# Reshaping a minibinder against a spiny lobster lectin

The starting design was an 82-residue minibinder that met its target mainly through its first and third helices. The target was C-type lectin domain family 17, member A-like, from Panulirus ornatus, possibly a single domain of that protein.

Target sequence: MNHTLQLFLLLSALAAAQGSCPNGFVAVGNQCYLFSVEIGDKSSWDLARDACHLWDADLAVLDMDCNDNHHLITYIINKGWTSQLMWVGASDKAQEGMWMWIDGRPLDMTSNLWRAGEPTLGSSYDCAHLGYYNYDYPRIHLYDNSCSKDLYYICHYGAHARV

Starting binder: MSEALKKRVEELKKMLKEYDIKLEVEVDEDGKKIKVTVENEKKGKKRSKEFDAEKYLKGGNDEMAMRLIALHVLKLLKIVEE

The predicted pose of the binder on its target:
């Protein structure tokens, strides 16, 4: 057994939640999110996911089959975080080219949330983040990147507890 | 550090000791920064990290202060367990 996994489970037992959104999380629509830009933490994709688990959360999942993502994206734009790259809970690490949300649903590869030309074909860019590079429009897109990059990240409270 | 935060840190120290991990947590004299030191006693590896926690320490936000401590402990554990 991996000692890091054992210690992670022990550390996560010390986390506590309270109120309608737990301390450190903000209400966005009907959901609670923590934005690591607020705490000044950049991490690799796997470590960012582990950090969310410490806080009884998981990396944010976007519902590509519904229009509810606009609350989260609008919040990021209104906070002025459009230049910040933020990990979300999507990867193709299990099978190259098969992008999955961490809740087990496949990503819609035809969605215009993906930036044109993303994800990068045949690369080691196996993890996805939100970003905004176009100053002409207040748009945020999904990008693939190396899972080892240290980026900000978004935690969604209670996401993993639904399994 | 508040009494509640000290208690949670002591519980974490006790828990880590069962895995031969020594944890030290220090607040600087200005009450602005926290320094976390993690030592793997079996492998003889020791690492420290200092981070800004002023808004949580002076705002009385023990839950967020403890979450930041736990985050940095996790990061240091990955290094000292290598």
């Amino acid at each position: 057994m991996n000692h890091t996994l054992q210690l992670f489970l022990l550390l996560s037992a010390l986390a506590a939640a309270q109120g309608s959104c737990p301390n450190g999380f903000v209400a966005v629509g009907n959901q609670c999110y923590l934005f690591s830009v607020e705490i000044g933490d950049k991490s690799s994709w796997d470590l960012a996911r582990d950090a969310c688990h410490l806080w009884d959360a998981d990396l944010a999942v976007l519902d590509m089959d519904c229009n509810d993502n606009h609350h989260l994206i609008t919040y990021i734009i209104n906070k002025g975080w459009t230049s910040q790259l933020m990990w979300v809970g999507a990867s193709d690490k299990a099978q190259e080219g098969m992008w999955m949300w961490i809740d087990g649903r496949p990503l819609d590869m035809t969605s215009n949330l993906w930036r044109a030309g993303e994800p990068t074909l045949g690369s080691s860019y196996d993890c996805a983040h939100l970003g905004y590079y176009n100053y002409d429009y207040p748009r945020i897109h999904l990008y693939d990147n190396s899972c080892s990059k240290d980026l900000y990240y978004i935690c969604h409270y209670g996401a993993h507890a639904r399994v | 550090m508040s009494e509640a935060l000290k208690k949670r840190v002591e519980e974490l120290k006790k828990m880590l000791k069962e895995y031969d991990i020594k944890l030290e947590v220090e607040v600087d004299e200005d009450g602005k920064k926290i320094k976390v030191t993690v030592e793997n006693e079996k492998k003889g590896k020791k690492r420290s990290k200092e981070f800004d926690a002023e808004k949580y320490l002076k705002g009385g936000n023990d839950e967020m202060a403890m979450r930041l401590i736990a985050l940095h402990v996790l990061k240091l554990l990955k290094i000292v367990e290598e």

Binder helix 1 laid L12, M15 and Y19 against the target's leucine-rich N-terminal helix. Helix 3 rested L71 and L74 on a second patch around target A51, L54 and W55, while its K75 and K78 formed salt bridges with target D41 and D50.

All structures and effects described here were computed, with each design judged at its predicted interface, and none was measured. Every trial made several swaps in the binder and was compared with the baseline, the best design up to that point. Swaps were carried forward only when they gave a predicted gain.

## Trial 1: L16N + E63Y + R67H

These swaps gave a predicted gain and became the baseline. In helix 1, N16 hydrogen-bonded to target H3, where leucine had only grazed target L7. In helix 3, Y63 added contact with target L14 to that with N23. H67 kept arginine's contact with target W55, reached L11, and traded a hydrogen bond to the N23 backbone for one to L54. Both rings plausibly suited this leucine-rich surface, but the pose also shifted, obscuring each swap's share.

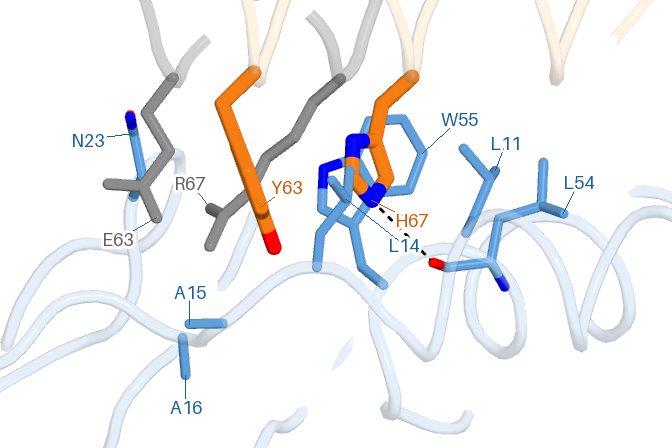
R67H and E63Y near target L11, L14, N23, L54 and W55, with old side chains gray, new ones orange and target residues blue. The close-ups each come from a single predicted structure, whose polar contacts are dashed; the description keeps to bonds found in a majority of the models.

## Trial 2: R8Y + Y63E

The variant was predicted to bind much more weakly. Y8 in helix 1 lay against target L14 as arginine had, but E63 only brushed the region where tyrosine had met target L14 and N23. Binder N16 also lost its hydrogen bond to target H3, suggesting a wider loosening.

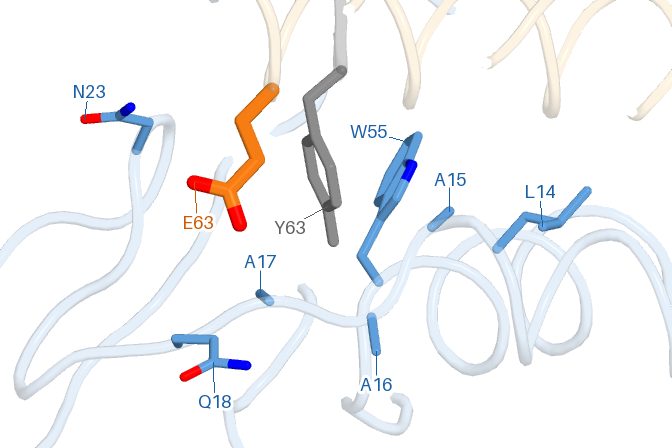
Y63E with target L14, A16, A17 and N23.

## Trial 3: L74Y + K75H

This helix 3 pair caused a large predicted loss and left no reliable pose. L74 had nestled among target L7, L47 and L54, while K75 had bonded to target D41, K42 and S43. Tyrosine may have been too bulky, and histidine lacks lysine's reach and dependable positive charge.

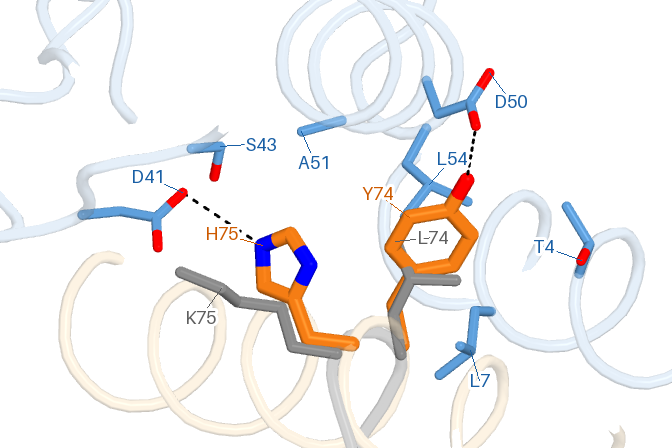
L74Y and K75H among target L7, D41, S43 and L54.

## Trial 4: Y19D + N61D

Predicted binding was essentially unchanged, so the baseline stood. D19 in helix 1 gave up most of tyrosine's contact with target H3 and Q6, while D61, in a binder loop, preserved asparagine's hydrogen bond to target N23. The tyrosine ring appeared dispensable here.

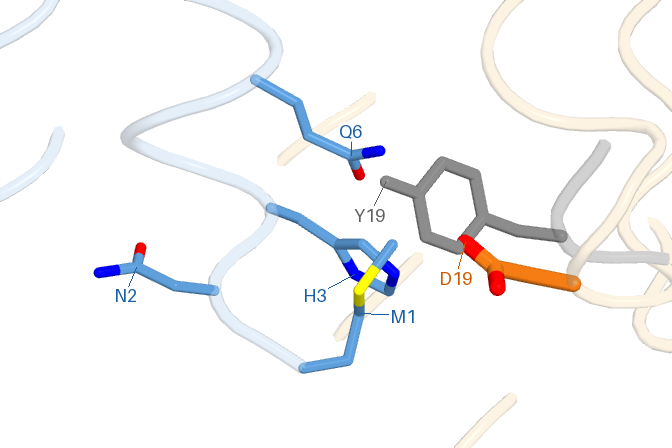
Y19D beside target M1, H3 and Q6.

## Trial 5: Y63E + M66Q

Together these helix 3 swaps were expected to reduce affinity sharply. E63 kept only a faint touch on target L14 and N23, and Q66 lost methionine's hold on target L11. Both placed polar groups opposite leucines, a possible cause of the loss.

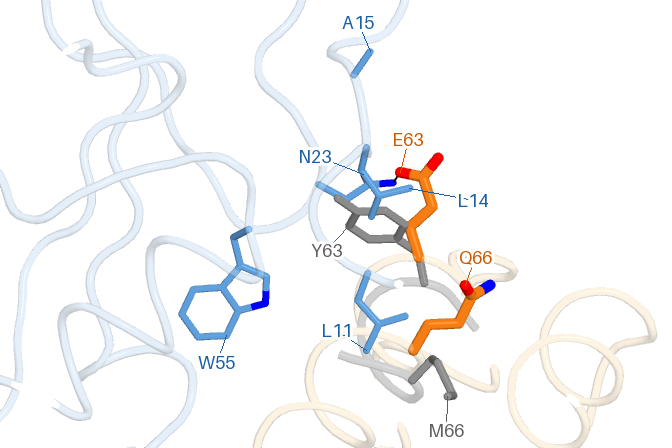
Y63E and M66Q near target L11, L14 and N23.

## Trial 6: L12N + L71E + K78L

A large predicted loss followed, and the binder could not be placed with confidence. L12 had touched target L10, L71 had sat among target D41, A51, L54 and W55, and K78 had paired with target D50. The swaps removed two hydrophobic side chains and a salt bridge, and probably set an acid beside target D41. Any of these could have contributed.

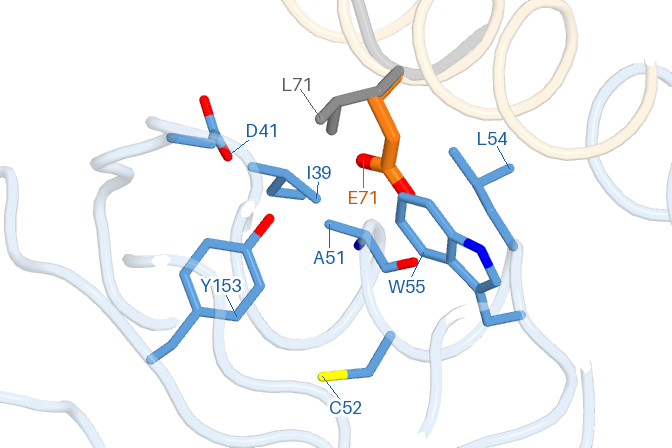
L71E near target D41, A51, L54 and W55, with the variant laid onto the earlier design's pose.

## Trial 7: R8E + E81A

This design was predicted to bind far more weakly, with no dependable pose. R8 in helix 1 had leaned on target L14, and E81 in helix 3 had hydrogen-bonded to target H3. Glutamate offers less hydrocarbon than arginine and alanine cannot make that bond, though these modest contacts hardly explained so large an effect.

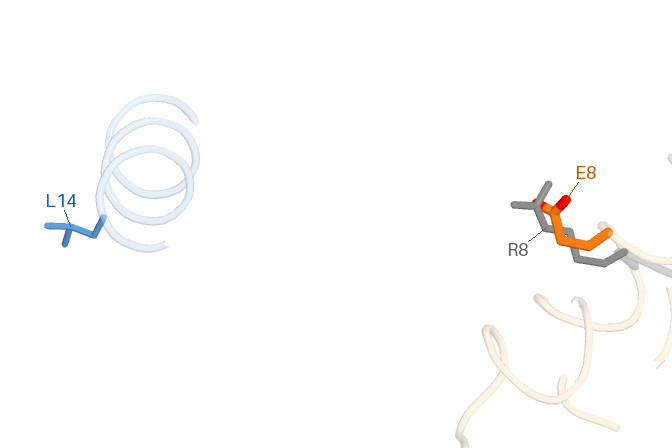
R8E beside target L14.

## Trial 8: K55L + L71Y

The result was a steep predicted loss and an uncertain pose. K55 in helix 2 had only skimmed target E38, whereas L71 had been surrounded by target D41, A51, L54 and W55. Crowding by tyrosine seemed the likelier cause, although the swaps were not separated.

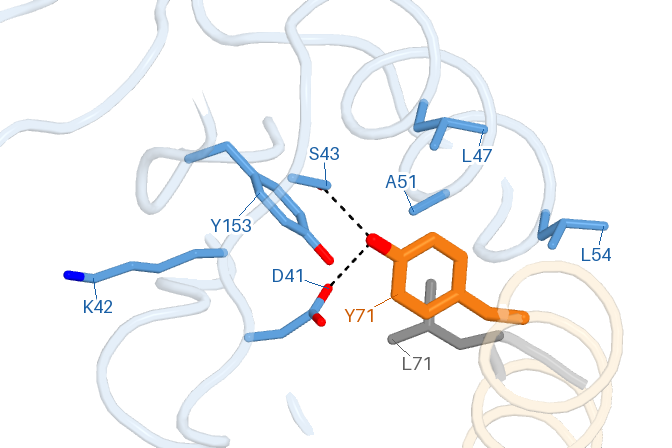
L71Y among target D41, A51 and L54.

## Trial 9: N16L + Y63E

These two reversions were expected to reduce affinity greatly. The pose shifted, L16 met target L5 in place of asparagine's bond to H3, and E63 made only glancing contacts. Since H67 remained, it was apparently insufficient to hold the earlier gain alone.

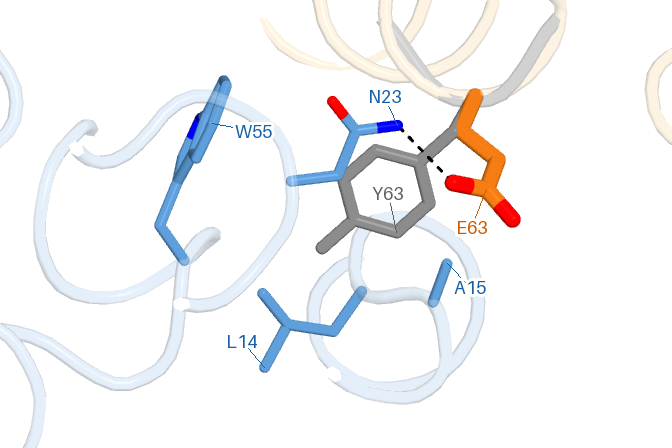
Y63E near target L14, A15 and N23.

## Trial 10: N16L + N61D

This pair was predicted to bind more tightly and became the baseline. L16 made no lasting target contact, so the bond to target H3 disappeared, while D61 retained the bond to target N23. A carboxylate may accept that bond more strongly, but N61D had brought no net benefit in trial 4, and the contacts left the gain unexplained.

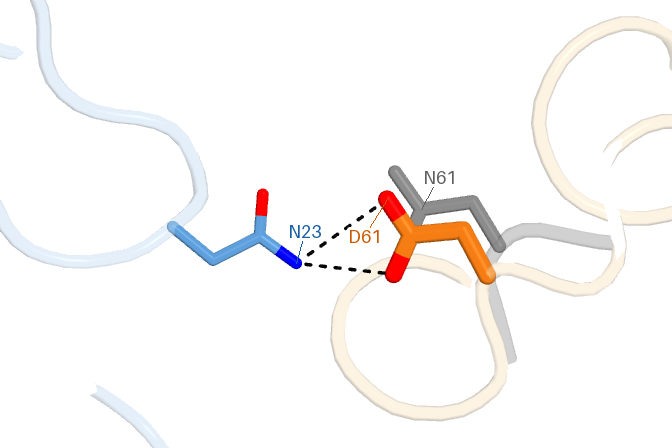
N61D beside target N23.

## Trial 11: M66L + K75T

These helix 3 swaps produced a large predicted loss, leaving the pose unresolved. M66 had lain against target L11 and L14, and branched leucine may have fitted less well. Threonine, short and neutral, could not reproduce the salt bridge from K75 to target D41 and probably fell short of target K42 and S43.

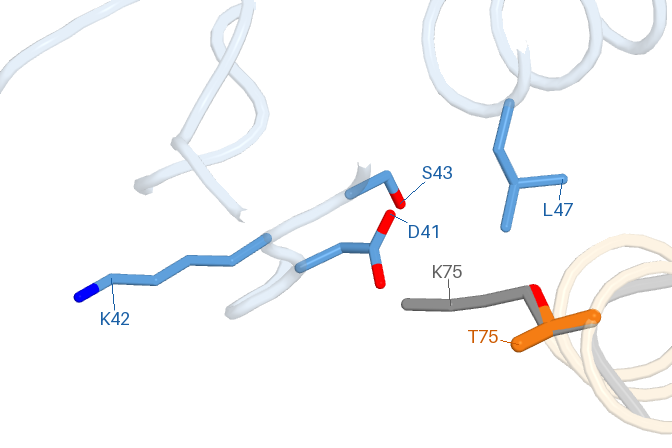
K75T near target D41, K42 and S43, with the variant laid onto the earlier design's pose.

## Trial 12: Y19D + Y63E

The combination was expected to enhance affinity and became the baseline. D19 touched target M1 and hydrogen-bonded to H3, replacing tyrosine's bond to Q6. E63 stayed against target L14 and A15 and hydrogen-bonded to N23. Y63E had featured in three predicted losses, but with D19 and D61 present the glutamate was well seated, suggesting that its effect depended on the rest of the binder.

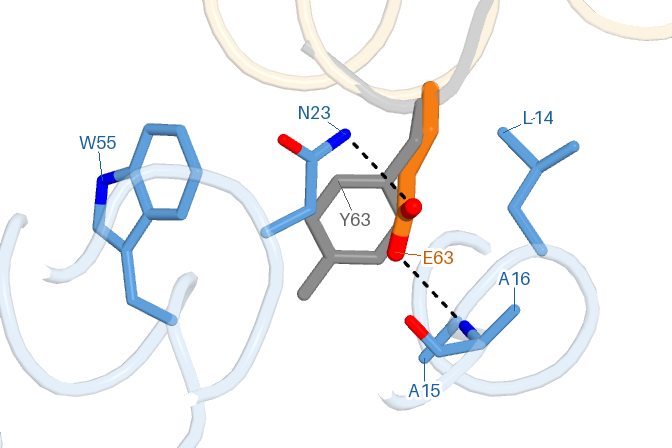
Y63E with target L14, A15, A16 and N23.

## Trial 13: D19Y + H67P

The variant was predicted to bind much more weakly. Y19 exchanged aspartate's bond to target H3 for one to Q6. P67 made a backbone hydrogen bond to target W55 but lost histidine's packing on L11 and W55 and its bond to L54. Proline may also have distorted helix 3, since nearby D61 lost its bond to target N23.

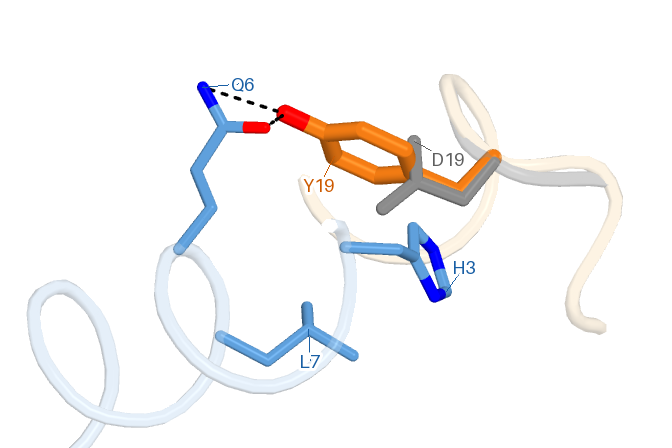
D19Y near target H3, Q6 and L7, with the old binder laid onto the new pose.

## Trial 14: E63Y + E81H

These swaps left predicted affinity about level and were not kept. Y63 rested on target A15, A16 and N23 without glutamate's hydrogen bond, and H81 lost the bond to target H3. Unless their effects cancelled, position 63 now accepted either residue and the E81 bond mattered little.

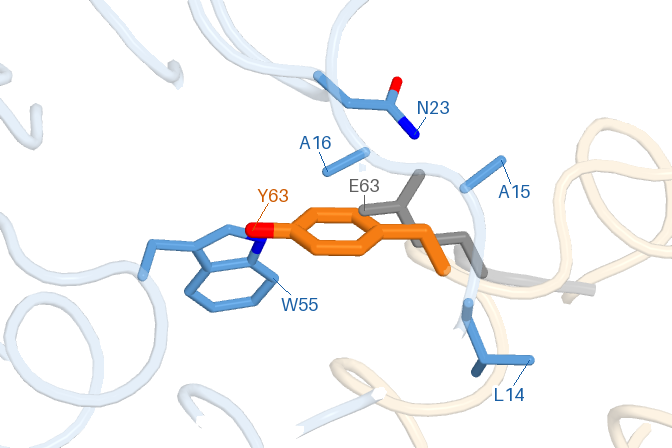
E63Y near target L14, A15, A16 and N23.

## Trial 15: D19Y + E41K + I79E

This set brought a large predicted loss. Y19 made no stable contact, giving up aspartate's hold on target M1 and H3. Binder positions 41, in a loop, and 79, in helix 3, had no steady contact before or after. Their charge changes may have acted indirectly, as binder H67 and L74 lost contact with target L11 and L7, respectively.

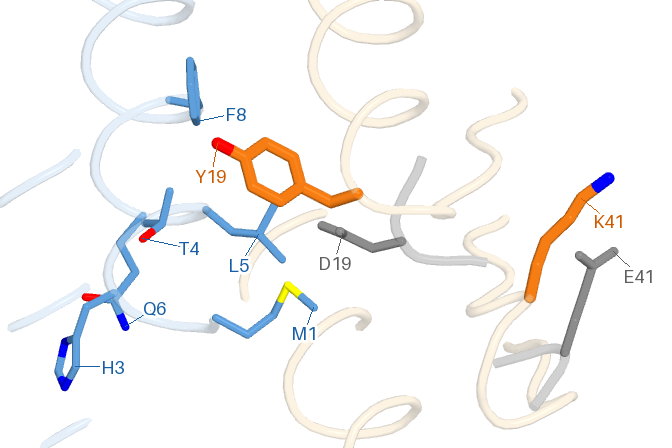
D19Y and E41K with target M1, H3, T4 and Q6.

## Trial 16: L71F + L77I

Both swaps kept helix 3 hydrophobic, yet they were expected to reduce affinity severely. I77 touched target H3 as leucine had, and F71 added target L54 to its contacts with D41 and A51. However, binder M64 left target N23 and G24, and K75 lost its bond to the target K42 backbone. The larger ring may have displaced these neighbours.

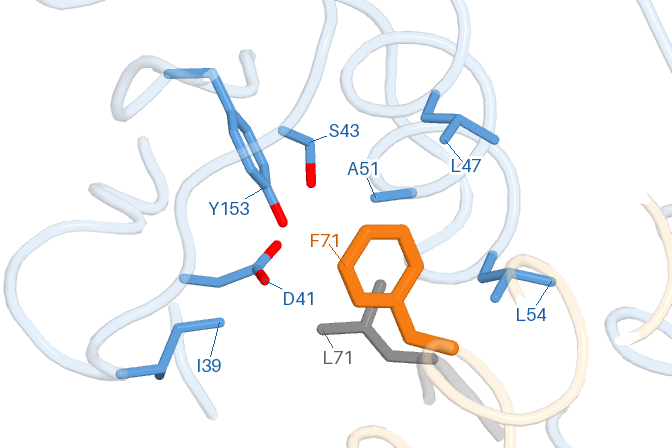
L71F among target D41, A51 and L54.

## The resulting design

The best design came from trial 12. It differed from the start by Y19D + N61D + R67H and was predicted to bind far more tightly, with a confidently modelled interface.

Final binder: MSEALKKRVEELKKMLKEDDIKLEVEVDEDGKKIKVTVENEKKGKKRSKEFDAEKYLKGGDDEMAMHLIALHVLKLLKIVEE

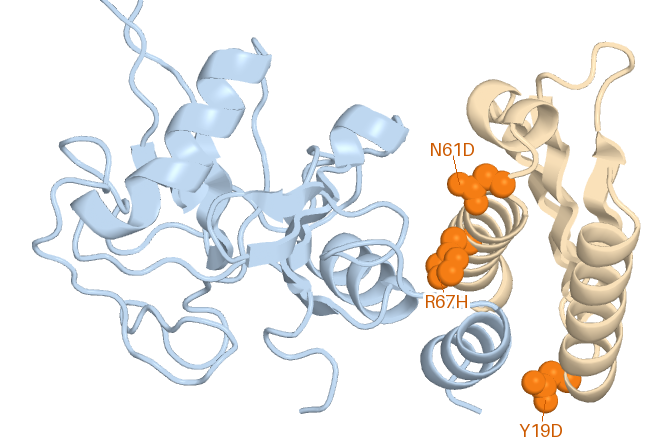
The final complex, with the target pale blue, the binder pale orange and side chains that differ from the start as orange spheres.

## What this target wants from a binder

Because no swap was tested alone, these preferences remain inferences. The predictions favored a closely fitted helix 3, with leucine at binder positions 71 and 74 against target A51 and L54, and M66 and H67 against target L11. They also favored keeping K75 and K78, whose long, positive side chains reached target D41 and D50. In helix 1, R8, L12 and M15 covered the target's N-terminal helix.

At the edges, the predictions favored hydrogen-bond acceptors in combination: binder D19 toward target H3, and D61 toward target N23. Position 63 could take glutamate or tyrosine once both aspartates were present, but fared better with tyrosine before then.

The changes to avoid, all found only in variants with large predicted losses, were aromatic residues at binder position 71 or 74, an acid at 71, proline at 67, and replacement of R8, M66 or K75.